A binder at this site faces a chemical compromise. Across a helix, neighboring strands and loops, greasy side chains lie among charged groups and exposed backbone, so covering the former risks burying the latter without hydrogen-bond partners. The target is a RimJ/RimL-family protein N-acetyltransferase from Lentibacter algarum, possibly just one domain of it, and the binder is an antibody Fv. All structures and binding effects here are computed, not measured, and may be mistaken.

Target sequence: MSAPLIPVIETERLRLRGPKVNDLAPLTAFFETEGSAFVGGPMSAGATQTAMLSTIGSWALYGYGLWHVAIRATDRFIGWVGLLPRADKPEPSFAGAIMTADQRQGYALEAGRAALSHLTGQMNRFAPVTYIDAKNVPSLRAASQLGFAQEAADEAEITLRYVGRAA

Starting design: VH: EVQLQQSGAELVKPGASVKLSCTASGFIFSKNNLHWVKQRPEQGLEWIGRIDLRKGKIRYDPKFQGKATITADTSSNSAYLQVSSLTSEDTAVYYCARDGDGLRVMAYWGQGTSVTVSS VL: DIQMTQTTSSLSASLGDRVTISCRASQDVLNWINWYQQKPDGTVKLLIYYASRLQSGVPSRFSGSGSGTDYSLTISNLEQEDVATYFCQQNFLTKVTFGGGTKLEIK

Backbone model:
């Protein structure tokens, strides 16, 4: 039996899954806004499509990547979470975002905890790292709540290491 | 075992300078911050500053800017604190402390060096 | 600058007691606060890091809790060796400050 290319994870309210074609429209809309500034945006629809396709490539090439996050009941796309390959960094970055309209409902933490549990358990990536802009306080708060600890810091960027345990 | 060994007690005159040392044993200085902390008699802990031992970058608490000078010599696994223009307010125990591996937390502390400024 | 306040400067308790020491930050420090023990001989040790994580080699009777601006160190089942001064400390990003300390004595 072969494993799926991208594993599926379900939580109380969410499904972490591979990208679907219908995810592109809401993803494009998000990357056209200022809300995407800390995650590589704003960017064009063409660049957004390339980024979504590269998520699949990451899983195929490296065995890890970003999950698309969807509402479990409806499969409606609301964001992403997982490991982002970083050629400019020593290690891939744990990263994620929730679409603006779906923020502040605890989805980022729910998705992040599920992704970290899978990475540290099923995938044996025991200590993921994240690189966060020092001015991105919401992401620093989310990382702290998820169980990341500061490993290095300067005025521009904080490197954080996951110190929680898979249970 | 990681240990930080500090230089011995100092009795010094007002207006002079003192240079304190902190030497690592059981490992080589490499990738961490090393901090200096002051404690006046019957007082709390005050952070003086830190040096990033990998890059040599130093940050001071503004209160100690110009008063304290942090240096390091990685070939001797040592860091130094110089305190200048000594007054009675500089009478204190001075600690060095190193961040833990992969953590930004002062996990290892030296034993402290007592400095007494008296005429 | 972030200020750390330990309003209780000294505390007396009996052996076997449960003791809680409080620390308040002047702003949210995102649980990036640590607790240190200073023994009467001047020896300083890290007890708790990042609000609630127990440092290796520290007895499990020590625990930390809190969030936002309010944090606590708890010692369950107080022992004679716990006579010390306890300091909280924040390291939010590049800034480092200590609380004033809480001296714990046995009755």

Numbering runs sequentially along each chain. Binder residues are marked heavy-chain or light-chain, and unmarked residues belong to the target. Each variant is compared with the reference, the best design so far.

## Variant 1

Light-chain Trp32 rests against Leu140, Ser144, Gln150 and Leu160. Can the smaller ring of Trp32→Tyr serve there?

Prediction: Binding is much weaker in the model, which finds no reliable pose. In these surroundings, tyrosine may cover too little surface.

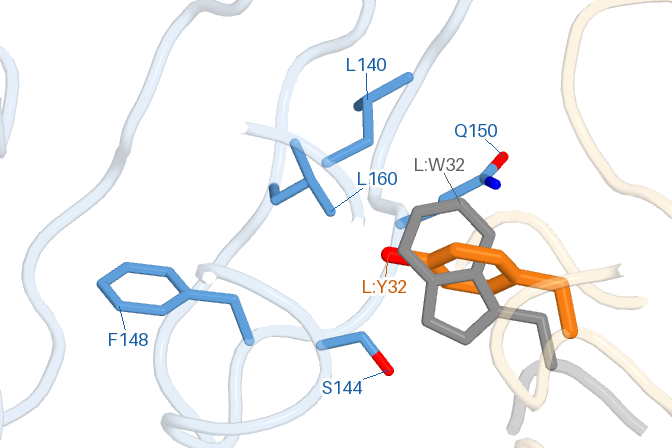
Light-chain Trp32→Tyr near Leu140, Ser144, Gln150 and Leu160, with the old side chain gray, the new one orange and target residues blue. In every panel, a dashed line is a polar contact in that particular model; only those that persist from model to model count as bonds in the text.

## Variant 2

Heavy-chain Arg104 hydrogen-bonds to Gln150 and lies along the stretch through Ala153. Light-chain Leu30 contacts Leu140, Arg141 and Ser144, while light-chain Phe92 grazes Gln150. What follows from heavy-chain Arg104→Phe with light-chain Leu30→Phe and Phe92→Lys?

Prediction: The calculation strongly disfavors the combination. No dependable placement emerges, and no single substitution can be blamed.

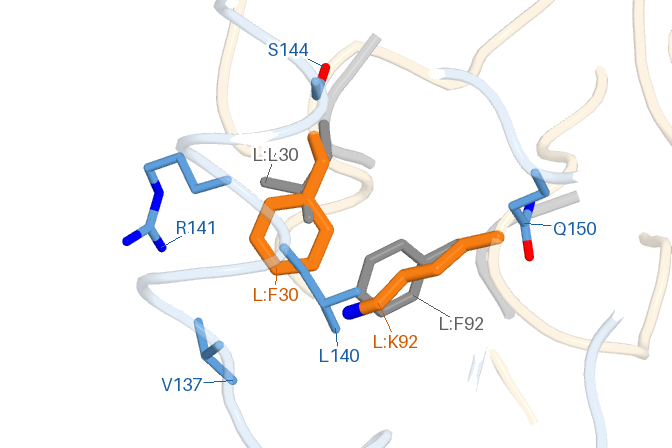
Light-chain Leu30→Phe and Phe92→Lys beside Leu140, Arg141, Ser144 and Gln150.

## Variant 3

Heavy-chain Arg59 just reaches Glu155, light-chain Leu30 sits on the helix, and light-chain Tyr50 touches Ala149 and bonds to the Gln150 backbone. How do heavy-chain Arg59→Met and light-chain Leu30→Glu and Tyr50→Trp fare together?

Prediction: Computed binding is far weaker, and the pose is uncertain. A charge beside Leu140 or the missing tyrosine hydroxyl could each contribute.

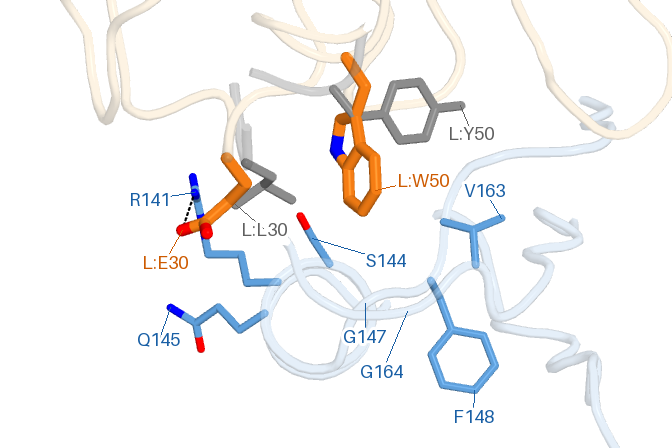
Light-chain Leu30→Glu and Tyr50→Trp near Arg141, Ser144, Phe148 and Val163.

## Variant 4

Light-chain Arg53 only brushes Gly147, Val163 and Gly164. Does the short, nonpolar side chain of Arg53→Val suit this spot?

Prediction: Valine is expected to diminish binding sharply, with no trustworthy pose. The old contacts are too slight to explain this.

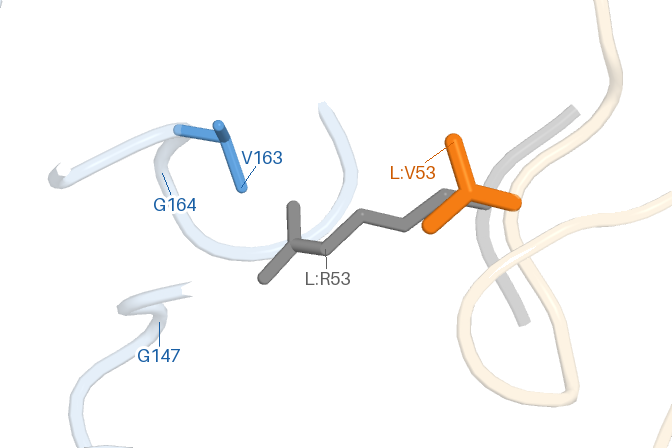
Light-chain Arg53→Val beside Gly147, Val163 and Gly164.

## Variant 5

Light-chain Leu93 leans on Ile158. What happens with the smaller, more polar Leu93→Thr?

Prediction: The variant is heavily disfavored by the calculation and docks unreliably. Threonine may be too short to reach Ile158.

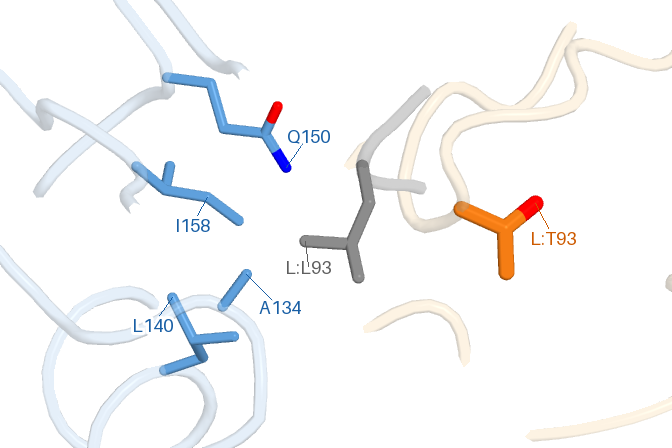
Light-chain Leu93→Thr near Ala134, Gln150 and Ile158.

## Variant 6

Light-chain Leu30 covers Leu140 and Arg141, light-chain Asn31 skims Ser144, and light-chain Arg53 skims the Val163 loop. What comes of combining Leu30→Tyr, Asn31→Lys and Arg53→Met?

Prediction: Modelled binding falls steeply. With no settled pose, the individual effects cannot be separated.

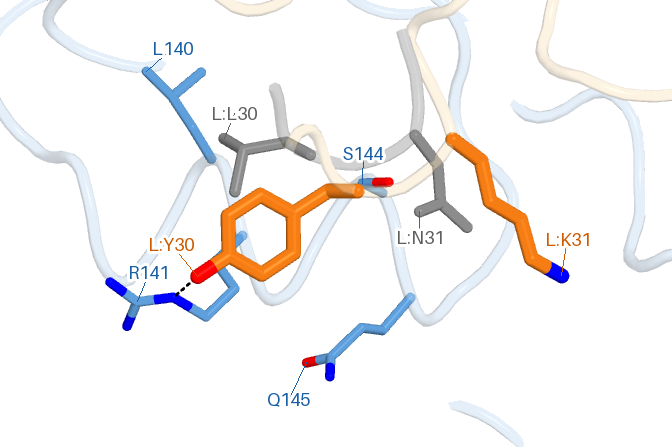
Light-chain Leu30→Tyr and Asn31→Lys beside Leu140, Arg141 and Ser144.

## Variant 7

Light-chain Tyr50 meets Ala149 and Gln150, whereas light-chain Arg53 and Phe92 hardly reach Val163 and Gln150, respectively. How does the interface take Tyr50→Asp, Arg53→Leu and Phe92→Leu?

Prediction: The set is predicted to diminish binding greatly, leaving the pose unresolved. Trading the ring over Ala149 for a charge is one possible cause.

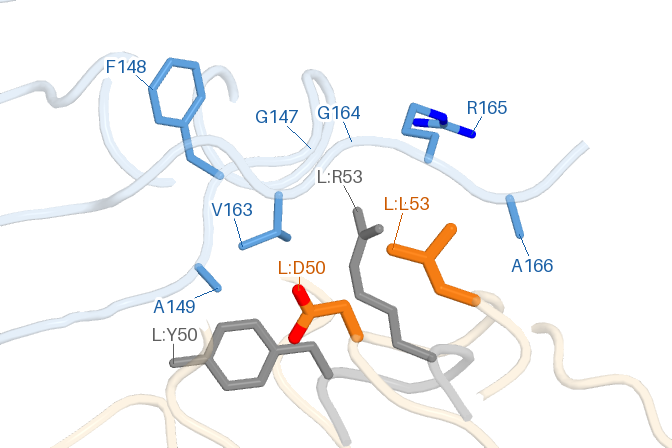
Light-chain Tyr50→Asp and Arg53→Leu near Phe148, Ala149, Val163 and Gly164.

## Variant 8

Light-chain Arg53 lies at the fringe of Gly147, Val163 and Gly164. Is the neutral amide of Arg53→Gln a better match?

Prediction: The calculation strongly disfavors glutamine and yields no convincing complex. Removing the charge while keeping polarity is apparently not enough.

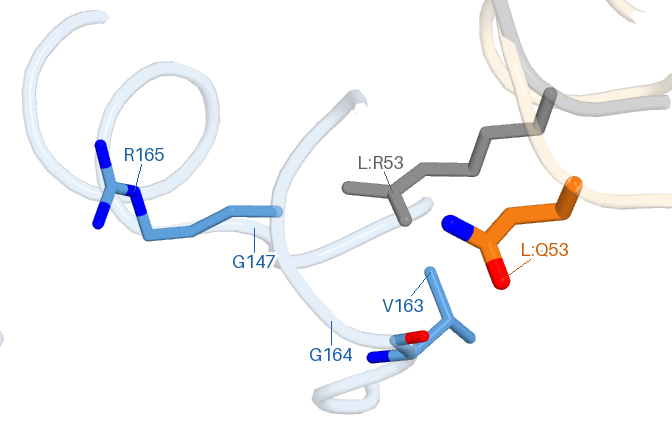
Light-chain Arg53→Gln beside Gly147, Val163, Gly164 and Arg165.

## Variant 9

Heavy-chain Leu103 lightly touches Ala149, Gln150 and Val163. What does the polar Leu103→Gln do?

Prediction: Expected binding is much weaker, and the binder's position is unclear. An amide probably suits the nonpolar Ala149 and Val163 poorly.

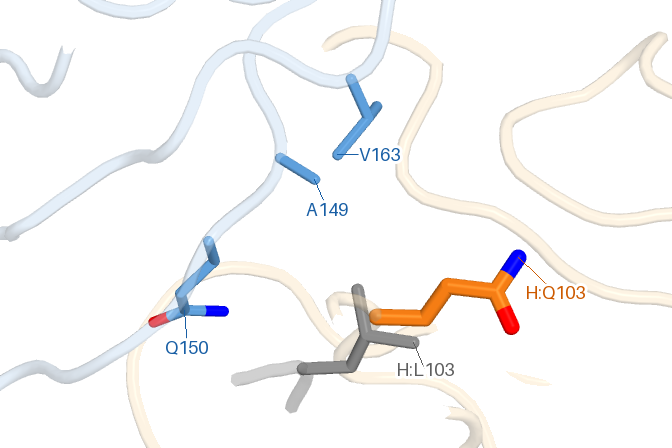
Heavy-chain Leu103→Gln near Ala149, Gln150 and Val163.

## Variant 10

Heavy-chain Gly102 grazes Gln150 and Glu151, heavy-chain Arg104 bonds to Gln150 and follows its strand, and light-chain Arg53 brushes the Val163 loop. What results from heavy-chain Gly102→Thr and Arg104→Ser with light-chain Arg53→His?

Prediction: Computed binding is stronger, and this variant becomes the reference. Heavy-chain Thr102 reaches Arg161, and heavy-chain Ser104 keeps the backbone-to-backbone bond with Gln150. Light-chain His53 settles against Val163, Arg165 and Ala166 and bonds to the Gly164 backbone.

Elsewhere, heavy-chain Leu103 closes on Ala149 and Val163, heavy-chain Lys57 pairs with Glu155, and light-chain Trp32 loses its packing on Gln150. A compact ring that hydrogen-bonds plausibly fits the loop better than valine or glutamine, but the credit belongs to the set.

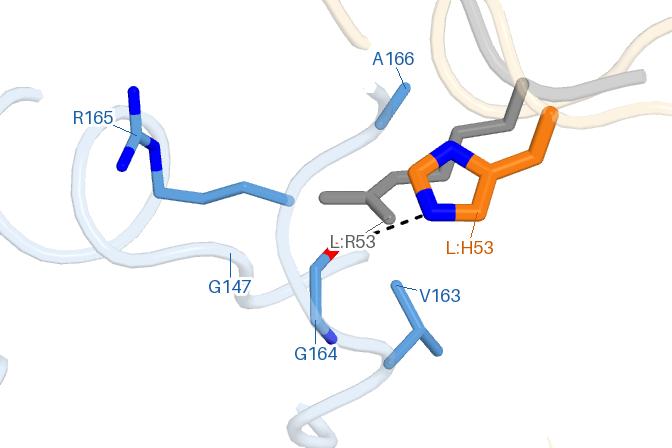
Light-chain Arg53→His beside Val163, Gly164, Arg165 and Ala166.

## Variant 11

Light-chain Leu93 now contacts Ile158 and bonds through its backbone to Gln150. Is there a place for the long, charged side chain of Leu93→Lys?

Prediction: Lysine is predicted to boost binding and joins the reference. It keeps both interactions and adds a hydrogen bond to the Ala134 backbone, though heavy-chain Ser104 stops packing against Gln150. Its hydrocarbon stem likely stands in for leucine while its amine reaches a partner, a span threonine lacks.

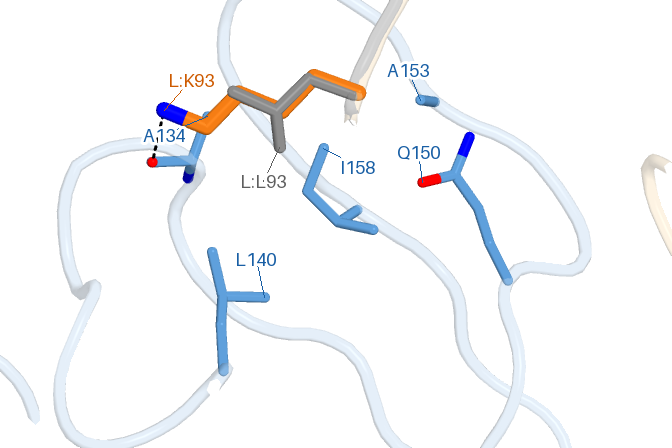
Light-chain Leu93→Lys near Ala134, Gln150 and Ile158.

## Variant 12

Light-chain Trp32 now touches Leu140, Ser144 and Leu160 and bonds to the Phe148 backbone. How does Trp32→Tyr fare in this setting?

Prediction: Tyrosine is favored by the calculation and is carried forward. It retains Ser144, Leu160 and the Phe148 bond and picks up Ala149 and Gln150, while light-chain Phe92 takes over Leu140. The same substitution was strongly disfavored in the starting design, so the intervening changes probably let the smaller ring seat differently.

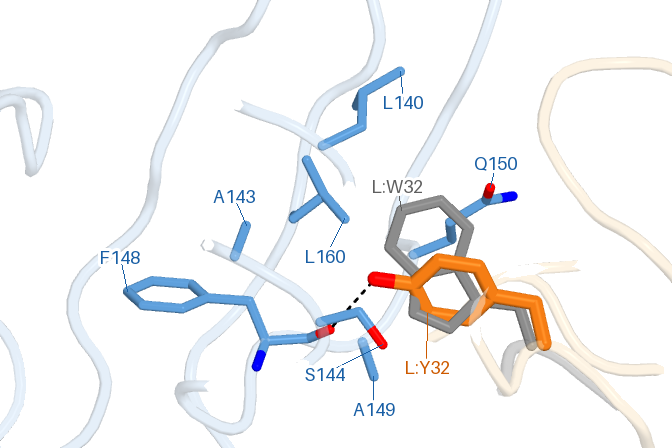
Light-chain Trp32→Tyr among Ser144, Phe148, Ala149, Gln150 and Leu160.

## Variant 13

Heavy-chain Arg59 now forms a salt bridge with Glu155. What is the effect of Arg59→Leu?

Prediction: Modelled binding is essentially unchanged, and the reference stays. Leucine makes no lasting contact, suggesting that the bridge contributes little, perhaps because water competes for both charges.

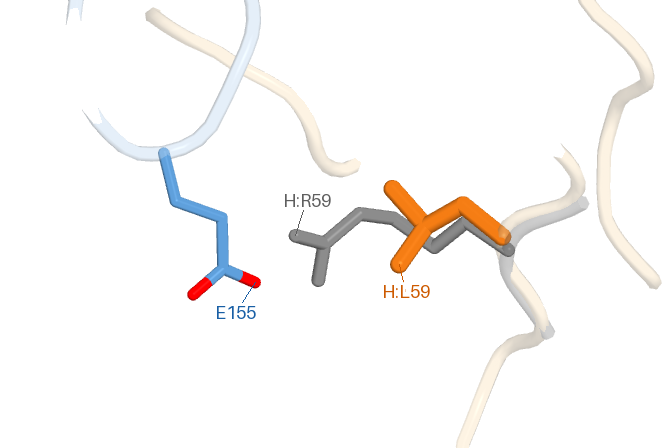
Heavy-chain Arg59→Leu near Glu155.

## Variant 14

Light-chain Leu30 nestles against Leu140 and Arg141, its backbone bonded to Ser144. What does Leu30→Tyr do on its own?

Prediction: Computed binding is far weaker, so leucine stays. Tyrosine keeps the Ser144 bond, touches Val137 and hydrogen-bonds to Arg141, but leaves Leu140, and light-chain Asp28 loses its salt bridge with Arg141. The new contacts probably cannot repay those losses.

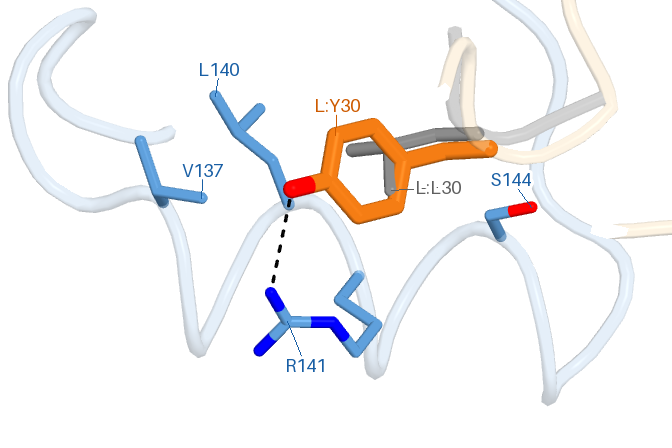
Light-chain Leu30→Tyr beside Val137, Leu140, Arg141 and Ser144.

## What the target wants

The best design is variant 12, carrying heavy-chain Gly102→Thr and Arg104→Ser and light-chain Trp32→Tyr, Arg53→His and Leu93→Lys. Its predicted binding is far stronger than the starting design's, and its interface is modelled with confidence.

Final design: VH: EVQLQQSGAELVKPGASVKLSCTASGFIFSKNNLHWVKQRPEQGLEWIGRIDLRKGKIRYDPKFQGKATITADTSSNSAYLQVSSLTSEDTAVYYCARDGDTLSVMAYWGQGTSVTVSS VL: DIQMTQTTSSLSASLGDRVTISCRASQDVLNYINWYQQKPDGTVKLLIYYASHLQSGVPSRFSGSGSGTDYSLTISNLEQEDVATYFCQQNFKTKVTFGGGTKLEIK

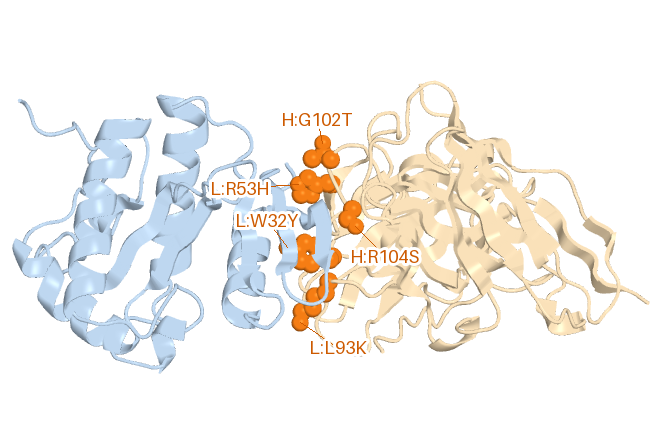
The final complex, with the target pale blue, the binder pale orange and side chains that differ from the start as orange spheres.

The predictions favor pairing with the target's backbone while covering the nonpolar side chains nearby. On the helix, they favor light-chain Leu30 over Leu140, with light-chain Asp28 beside Arg141. In the center, light-chain Tyr32 and Tyr50 bond to the Phe148 backbone, and the backbones of heavy-chain Ser104 and light-chain Asn91 and Lys93 hold Gln150.

Light-chain position 93 appears to want a long side chain with a hydrogen-bond donor at its tip, and heavy-chain position 103 a nonpolar one. Histidine fits at light-chain position 53, though it was never tested alone, and the heavy-chain Arg59 salt bridge looks dispensable.

The calculations argue against tyrosine at light-chain position 30, valine or glutamine at light-chain 53, threonine at light-chain 93 and glutamine at heavy-chain 103. Most of those were tested only in the starting design, and light-chain Tyr32 shows that a preference can reverse as the rest of the interface changes.